# Fitting a helical minibinder to a bacterial DUF2267 protein

How do you cover a greasy patch of protein when charged side chains are scattered in and around it? Burying hydrocarbon is favorable, but a charge stripped of its water needs a partner. That was the problem posed by this site on a bacterial DUF2267 domain-containing protein.

The target sequence: MSATGLDVFDTTLHKTNAWLKELMEELGLHDRHDAYHALRATLHALRDRLPIEEIAQLGAQLPMLVRGFYYEGWDPTDTPLRDRRPEAFLALVAQEFPSDELIDPEPIARAVFRVLARRVSEGEIEDVKHVLPAGIREFWP

The starting minibinder, 65 residues long: SFLKNLKIDPLAALVPLYKFYGLSEKEIREEIARKAKKRGLNDKDLKEVFERHERDMGEDAEASQ

In silico complex, binder last:
Amino acid sequence: MSATGLDVFDTTLHKTNAWLKELMEELGLHDRHDAYHALRATLHALRDRLPIEEIAQLGAQLPMLVRGFYYEGWDPTDTPLRDRRPEAFLALVAQEFPSDELIDPEPIARAVFRVLARRVSEGEIEDVKHVLPAGIREFWP
Amino acid sequence: SFLKNLKIDPLAALVPLYKFYGLSEKEIREEIARKAKKRGLNDKDLKEVFERHERDMGEDAEASQ
């Protein structure tokens, strides 16, 4: 392990916090934990709709810590999920929040996709949009 | 190979996440080993997971300069 390993870990924390701050601004959130849940839930729902090659290509452009929770819980044998309806996608986003919490997943997904579109290369975002069902593509800016 | 990287890279990505969660180095190694075996990876592949993680750490250090 290199002598700069702690500095690199601090760097990915700063990058991750920058993503969360931007998402907080997009959604009007004051709690970073809510932004973390929004980002994680939407990335999981997106990941599970992508073919495996696109999952890997998108993951390579995420900050190290964001990439970690993007891959957390991923089961490659179940992806891509077959239900192409936007309602099924949004249900997956909502599912990662506590069951007693009333949330609207569509503004959450739209805000996360705006953050991705600003932080990930234009070419990769176009590749992702191209492979998604049309109803889910509509959530992208 | 591309197929092998599809099994290794996602596991390597979990290492910094588990550090963020506060798992000890031993707990991280045990959990990654468990997931690797479930995916059919051998001990050589498991070593490569941690080498990929170290390479990723080095690349991020260079990018921040």
């Amino acid at each position: 392990m290199s002598a700069t390993g702690l500095d690199v870990f601090d760097t990915t924390l700063h990058k991750t916090n920058a993503w969360l701050k931007e998402l907080m601004e997009e959604l009007g959130l004051h709690d970073r934990h809510d932004a973390y849940h929004a980002l994680r839930a939407t990335l999981h729902a997106l990941r599970d709709r992508l073919p495996i090659e696109e999952i890997a290509q998108l993951g390579a452009q995420l900050p190290m810590l964001v990439r970690g929770f993007y891959y957390e819980g991923w089961d490659p044998t179940d992806t891509p999920l077959r239900d192409r309806r936007p309602e099924a996608f949004l249900a997956l986003v909502a599912q990662e929040f506590p069951s007693d919490e009333l949330i609207d997943p569509e503004p959450i997904a739209r805000a996360v996709f705006r953050v991705l579109a600003r932080r990930v290369s234009e070419g990769e975002i176009e590749d992702v949009k191209h492979v998604l069902p049309a109803g889910i593509r509509e959530f992208w800016p | 190979s591309f197929l092998k990287n599809l099994k290794i890279d996602p596991l390597a990505a979990l290492v910094p996440l588990y550090k963020f969660y506060g798992l000890s180095e031993k707990e991280i190694r045990e959990e990654i080993a468990r997931k690797a075996k479930k995916r059919g990876l051998n001990d050589k592949d498991l070593k490569e997971v941690f080498e990929r993680h170290e390479r990723d750490m080095g690349e991020d250090a260079e990018a921040s300069q």

The binder's first helix lay along target residues including F9, L65, F69, Y71 and W74, while its third helix met V8, M64 and R67. Every structure and every effect on binding described here came from computation, with none measured in an experiment.

## L6->Q

We began in the binder's first helix, where L6 rested against the target's I52. The glutamine variant was inferior to the starting design by the score. It had no reliable bound structure, so we can only infer that a polar amide made a poor neighbor for isoleucine's hydrocarbon.

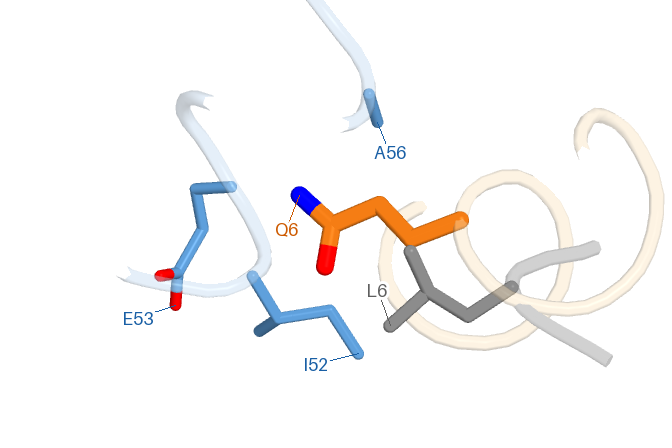
The L6->Q swap near target I52, E53 and A56, with the old side chain gray, the new one orange and target residues blue. The close-ups each come from a single predicted structure, whose polar contacts are dashed; only those that persist from model to model count as bonds in the text.

## L17->R

Farther along that helix, L17 lay against target G68, F69 and E72. With arginine there, the modelled interaction got weaker, and the binder could not be placed with confidence. E72 might have offered a salt bridge, but a long, charged side chain probably fitted badly over the glycine and phenylalanine.

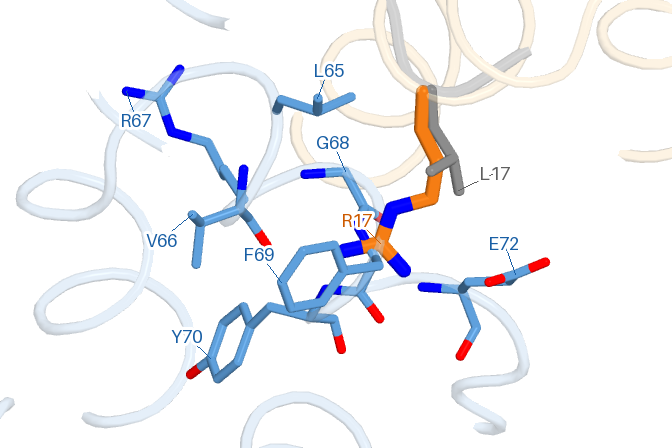
L17->R laid onto the earlier design's pose, with target L65 through Y70 and E72.

## R39->E

R39, in the binder's second helix, only grazed target W74. Reversing its charge was predicted to be damaging, and no dependable pose emerged. So faint a contact does not explain the loss.

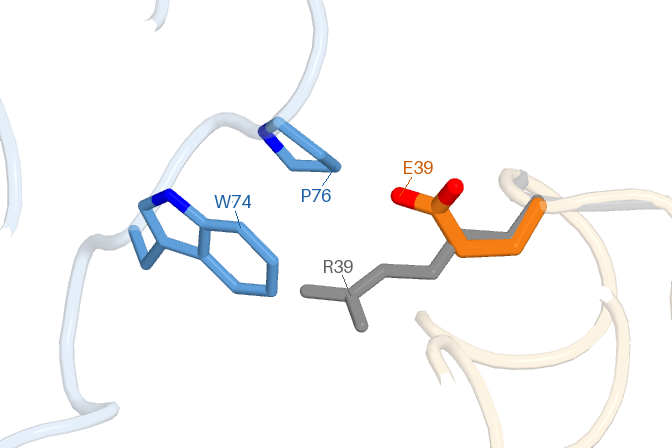
R39->E superimposed on the earlier design's pose, near target W74 and P76.

## G58->A + D60->E

Next came two swaps in the third helix, where G58 had no consistent contact with the target and D60 leaned on target M64. This variant was far superior by the score and became the running best.

A58 still made no lasting contact, but E60 packed against target V8, T12, K15, P63 and M64. It formed hydrogen bonds to T12 and the backbone of M64, plus a salt bridge and a backbone hydrogen bond with K15. Elsewhere, binder F2 picked up target I52. Glutamate's extra methylene may have brought these partners within reach, and alanine may have steadied the helix, but this variant alone could not divide the credit.

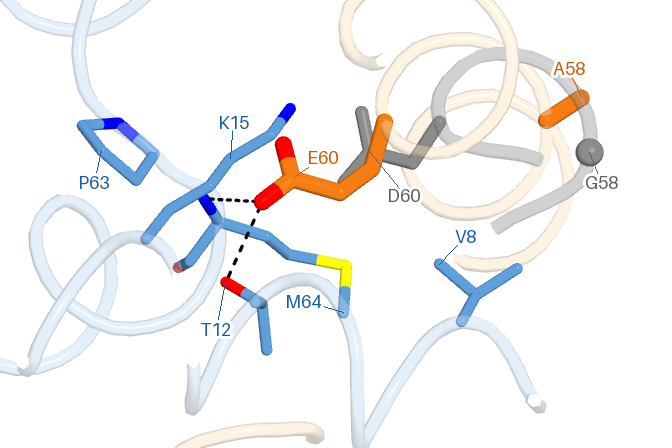
D60->E and G58->A, shown with target V8, T12, K15, P63 and M64.

## L6->F + P10->R

In the new running best, binder L6 touched target I52 and W74, and binder P10 sat against Y71 and W74. Swapping both made the modelled interaction much weaker and left the pose uncertain. The ring could have been too bulky, or the charge unwelcome on that aromatic surface; neither swap was tested alone.

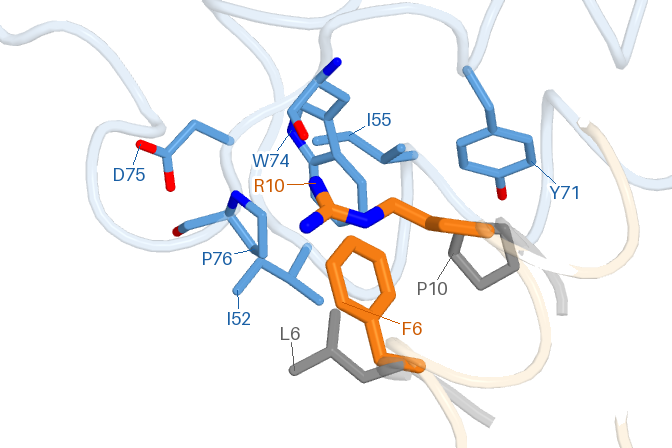
P10->R and L6->F laid onto the earlier pose, with target I52, I55, Y71, W74, D75 and P76.

## L17->S

Here serine replaced the leucine covering target G68, F69 and E72. The swap was expected to hurt badly, and it yielded no trustworthy complex. A small, polar side chain presumably could not supply the nonpolar surface that leucine had buried.

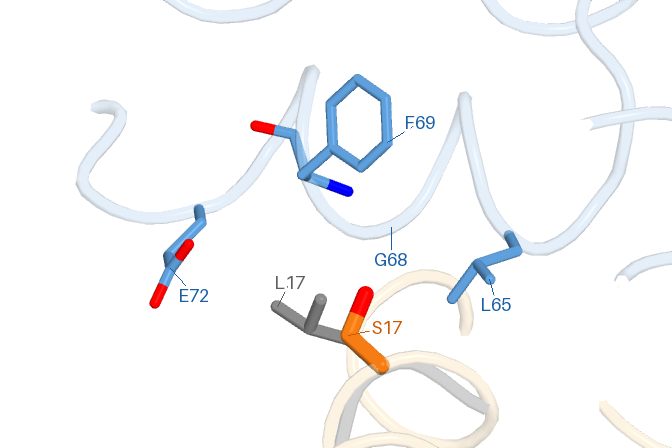
L17->S placed on the earlier pose, beside target L65, G68, F69 and E72.

## E60->D

This variant kept A58 but returned to aspartate at binder position 60, where glutamate had been engaging target V8, T12, K15, P63 and M64. It was far inferior by the score.

D60 held a salt bridge to K15 and packed on M64, but the hydrogen bonds and remaining packing disappeared, as did binder F2's contact with I52. That pointed to glutamate as the main source of the earlier gain. Since the charge was identical, reach was the likely difference.

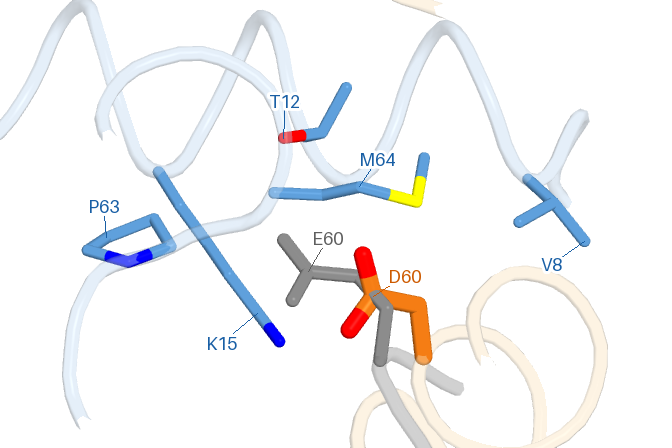
E60->D among target V8, T12, K15, P63 and M64.

## L14->T + F20->H

Back in the first helix, L14 touched target E72, and F20 nestled against target L13 and L65. The pair of swaps was predicted to be severely damaging, with no convincing bound arrangement. Histidine brought a polar ring to two leucines, and threonine is less at home in a helix than leucine. Either could have been responsible.

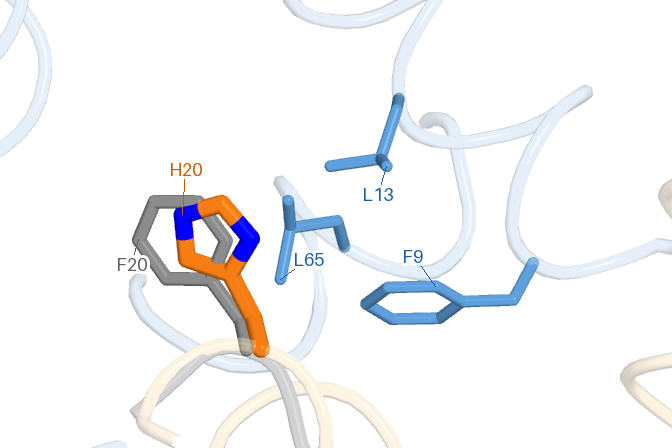
F20->H laid onto the earlier pose, with target F9, L13 and L65.

## L17->H + E60->D

Two contact points changed together: L17, over target G68, F69 and E72, and E60, with its hydrogen bonds around T12, K15 and M64. The modelled interaction got far weaker, and the binder's position was unresolved. Aspartate had already been costly by itself, so histidine's share could not be established.

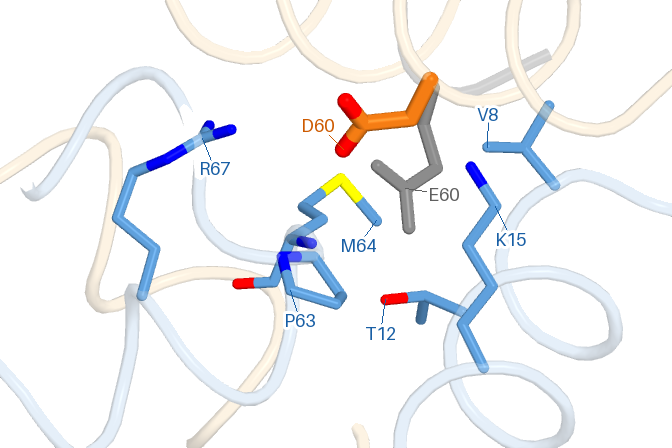
E60->D overlaid on the earlier pose, with target V8, T12, K15, P63, M64 and R67.

## L17->I

What about an isomer of the leucine that lay on target G68, F69 and E72? Isoleucine was predicted to be very damaging.

I17 still packed on G68 and F69, and it reached L65, but it no longer touched E72. Over in the third helix, E60 lost its backbone hydrogen bond to K15 and its contact with P63. Isoleucine branches closer to the backbone, which may have altered how the binder sat. Hydrophobicity alone was apparently insufficient here; shape mattered too.

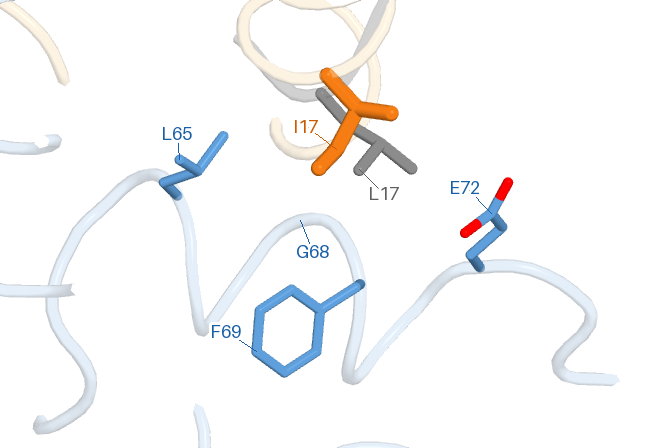
L17->I against target L65, G68, F69 and E72.

## A13->R

The binder's small A13 tucked against target R67 and Y71. Arginine proved far inferior by the score and gave no credible pose. A plausible reading is that it crowded a close approach while putting a positive charge beside R67.

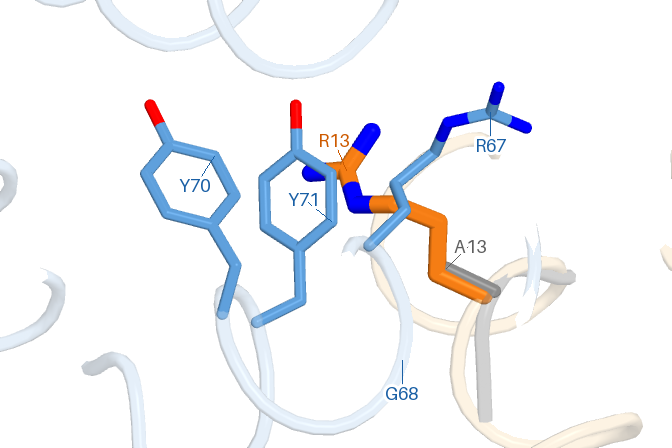
A13->R laid onto the earlier pose, near target R67, G68, Y70 and Y71.

## P16->W

P16, in the first helix, touched target M64. Putting tryptophan there was expected to hurt a great deal. W16 did reach V8 and F9 as well as M64, so wider contact was no guarantee of a better fit. The contacts leave the loss unexplained, although the large indole may have been hard to accommodate.

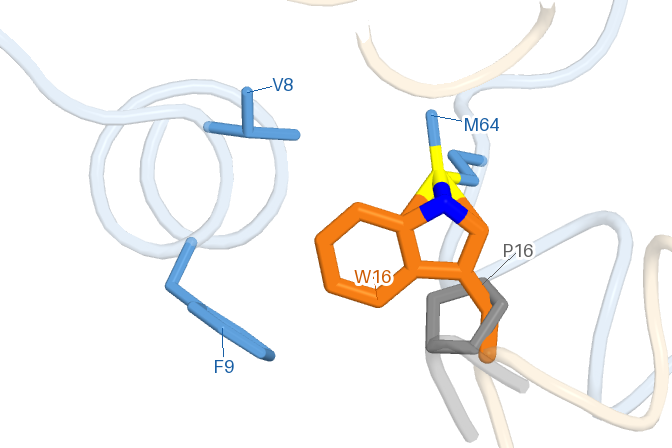
P16->W with target V8, F9 and M64.

## P10->I

We then returned to binder P10, which lay on target Y71 and W74. With isoleucine, the modelled interaction got stronger, and this variant took over as the running best, still carrying A58 and E60.

I10 touched the same aromatic residues. Elsewhere, binder D56 gained target M64 and binder A61 gained V8, while the binder's A13, L14 and E60 let go of Y71, E72 and V8, respectively. Those trades give no clear explanation. Isoleucine may have covered the rings better, and unlike proline it has a backbone NH to offer the helix.

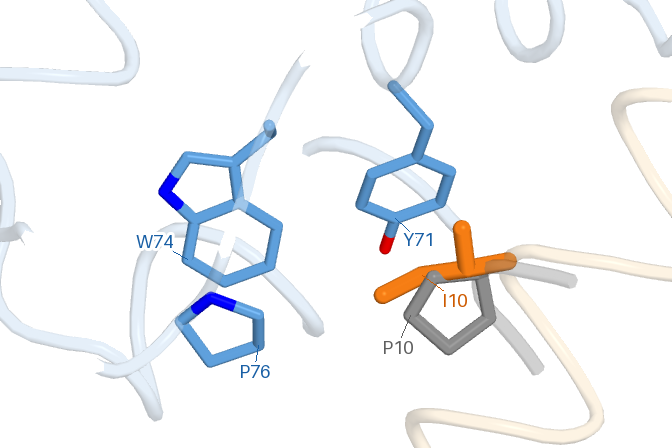
P10->I beside target Y71, W74 and P76.

## E60->R

In this running best, E60 hydrogen-bonded to target T12 and the M64 backbone, and packed on T12, K15, P63 and M64. The arginine variant was inferior by the score.

R60 packed on V8 and M64, but the hydrogen bonds were gone, and its positive charge lay close to target R67. The binder's L3, L6 and K7 gained contact with target P76, while D56 lost M64 and A61 lost V8. Length evidently needed the right chemistry at its tip: arginine's side chain cannot accept hydrogen bonds as a carboxylate does.

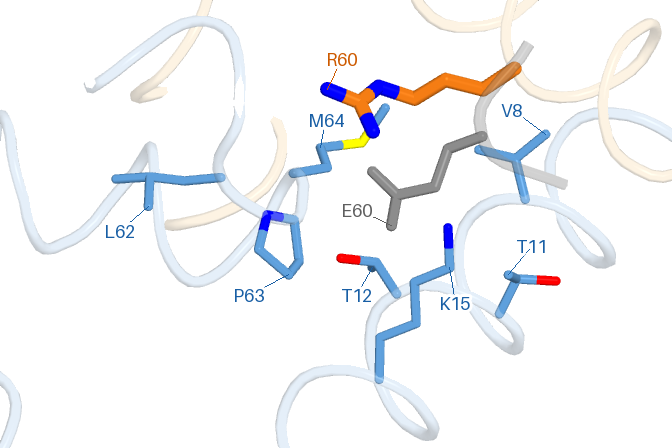
E60->R with target V8, T11, T12, K15, L62, P63 and M64.

## I10->K + L17->F

Binder I10 covered target Y71 and W74, and L17 remained on G68, F69 and E72. Changing both was predicted to be highly damaging, and no pose could be trusted. Lysine put a charge on an aromatic patch, while phenylalanine added bulk where even an isomer had been costly. Their effects could not be separated.

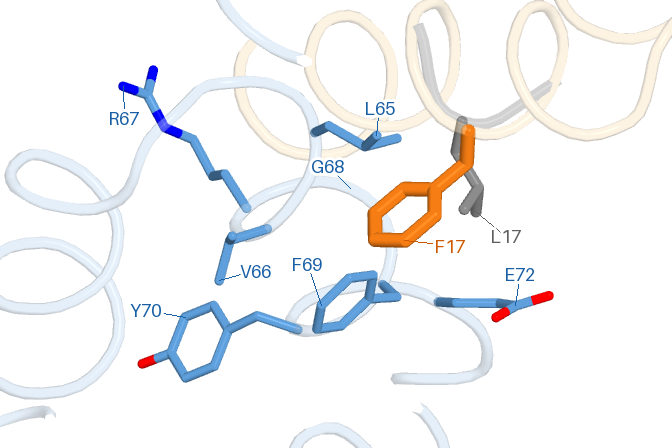
L17->F laid onto the earlier pose, with target L65 through Y70 and E72.

## P16->V

Binder P16 now contacted target F9 as well as M64. Valine was predicted to be advantageous, and the variant became the running best.

V16 kept both contacts and added L65. The binder's L3 and I10 also reached target P76, and its F20 reached F69. Taken with the tryptophan result, this suggested room for a compact hydrophobic side chain but not a large ring. Removing a proline may also have made the helix more regular.

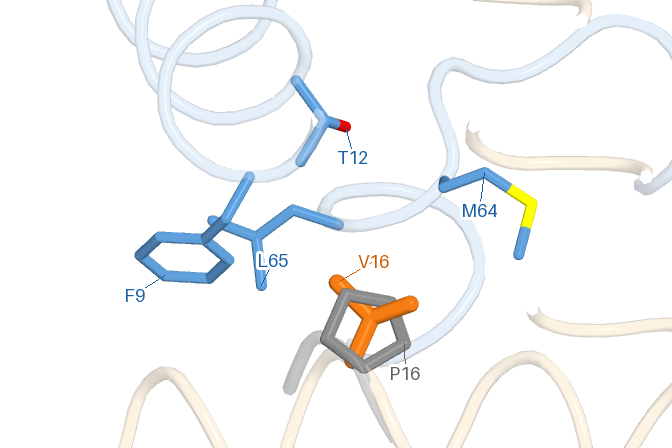
P16->V with target F9, T12, M64 and L65.

## The final design

The best design overall carried P10->I + P16->V + G58->A + D60->E. It was far superior to the start by the score, and its interface was predicted with confidence.

Its sequence: SFLKNLKIDILAALVVLYKFYGLSEKEIREEIARKAKKRGLNDKDLKEVFERHERDMAEEAEASQ

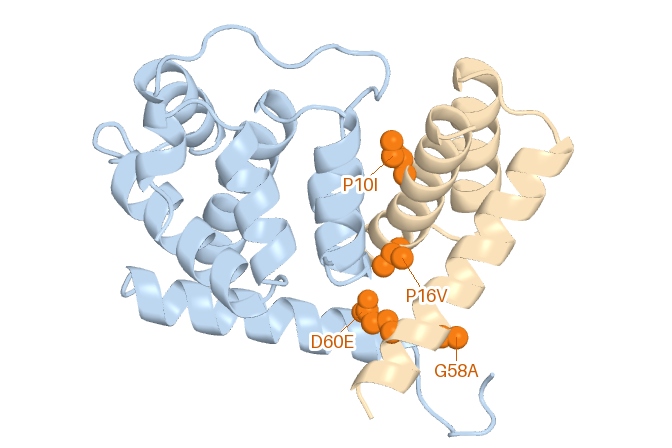
The final complex, with the target pale blue, the binder pale orange and side chains that differ from the start as orange spheres.

## What this target wants

The predictions favored a closely fitted nonpolar face on the binder's first helix: leucine at 6 against target I52 and W74, isoleucine at 10 on Y71, W74 and P76, small alanine at 13 beside R67, and compact valine at 16 against F9, M64 and L65. At 17, over G68, F69 and E72, no replacement tried matched leucine. Binder F20 covered target F9, L13, L65 and F69, though it was never changed alone.

On the third helix, they favored glutamate at 60, long enough to hydrogen-bond to target T12 and the M64 backbone. The binder's D56 salt bridge to R67, Y21 hydrogen bond to E72, and packing by F2 and M57 also supported the modelled interface, but went untested.

The predictions argued against polar or charged groups on the nonpolar face, large side chains at 13 and 16, altered branching at 17, a shorter or positive side chain at 60, and reversing the charge at 39.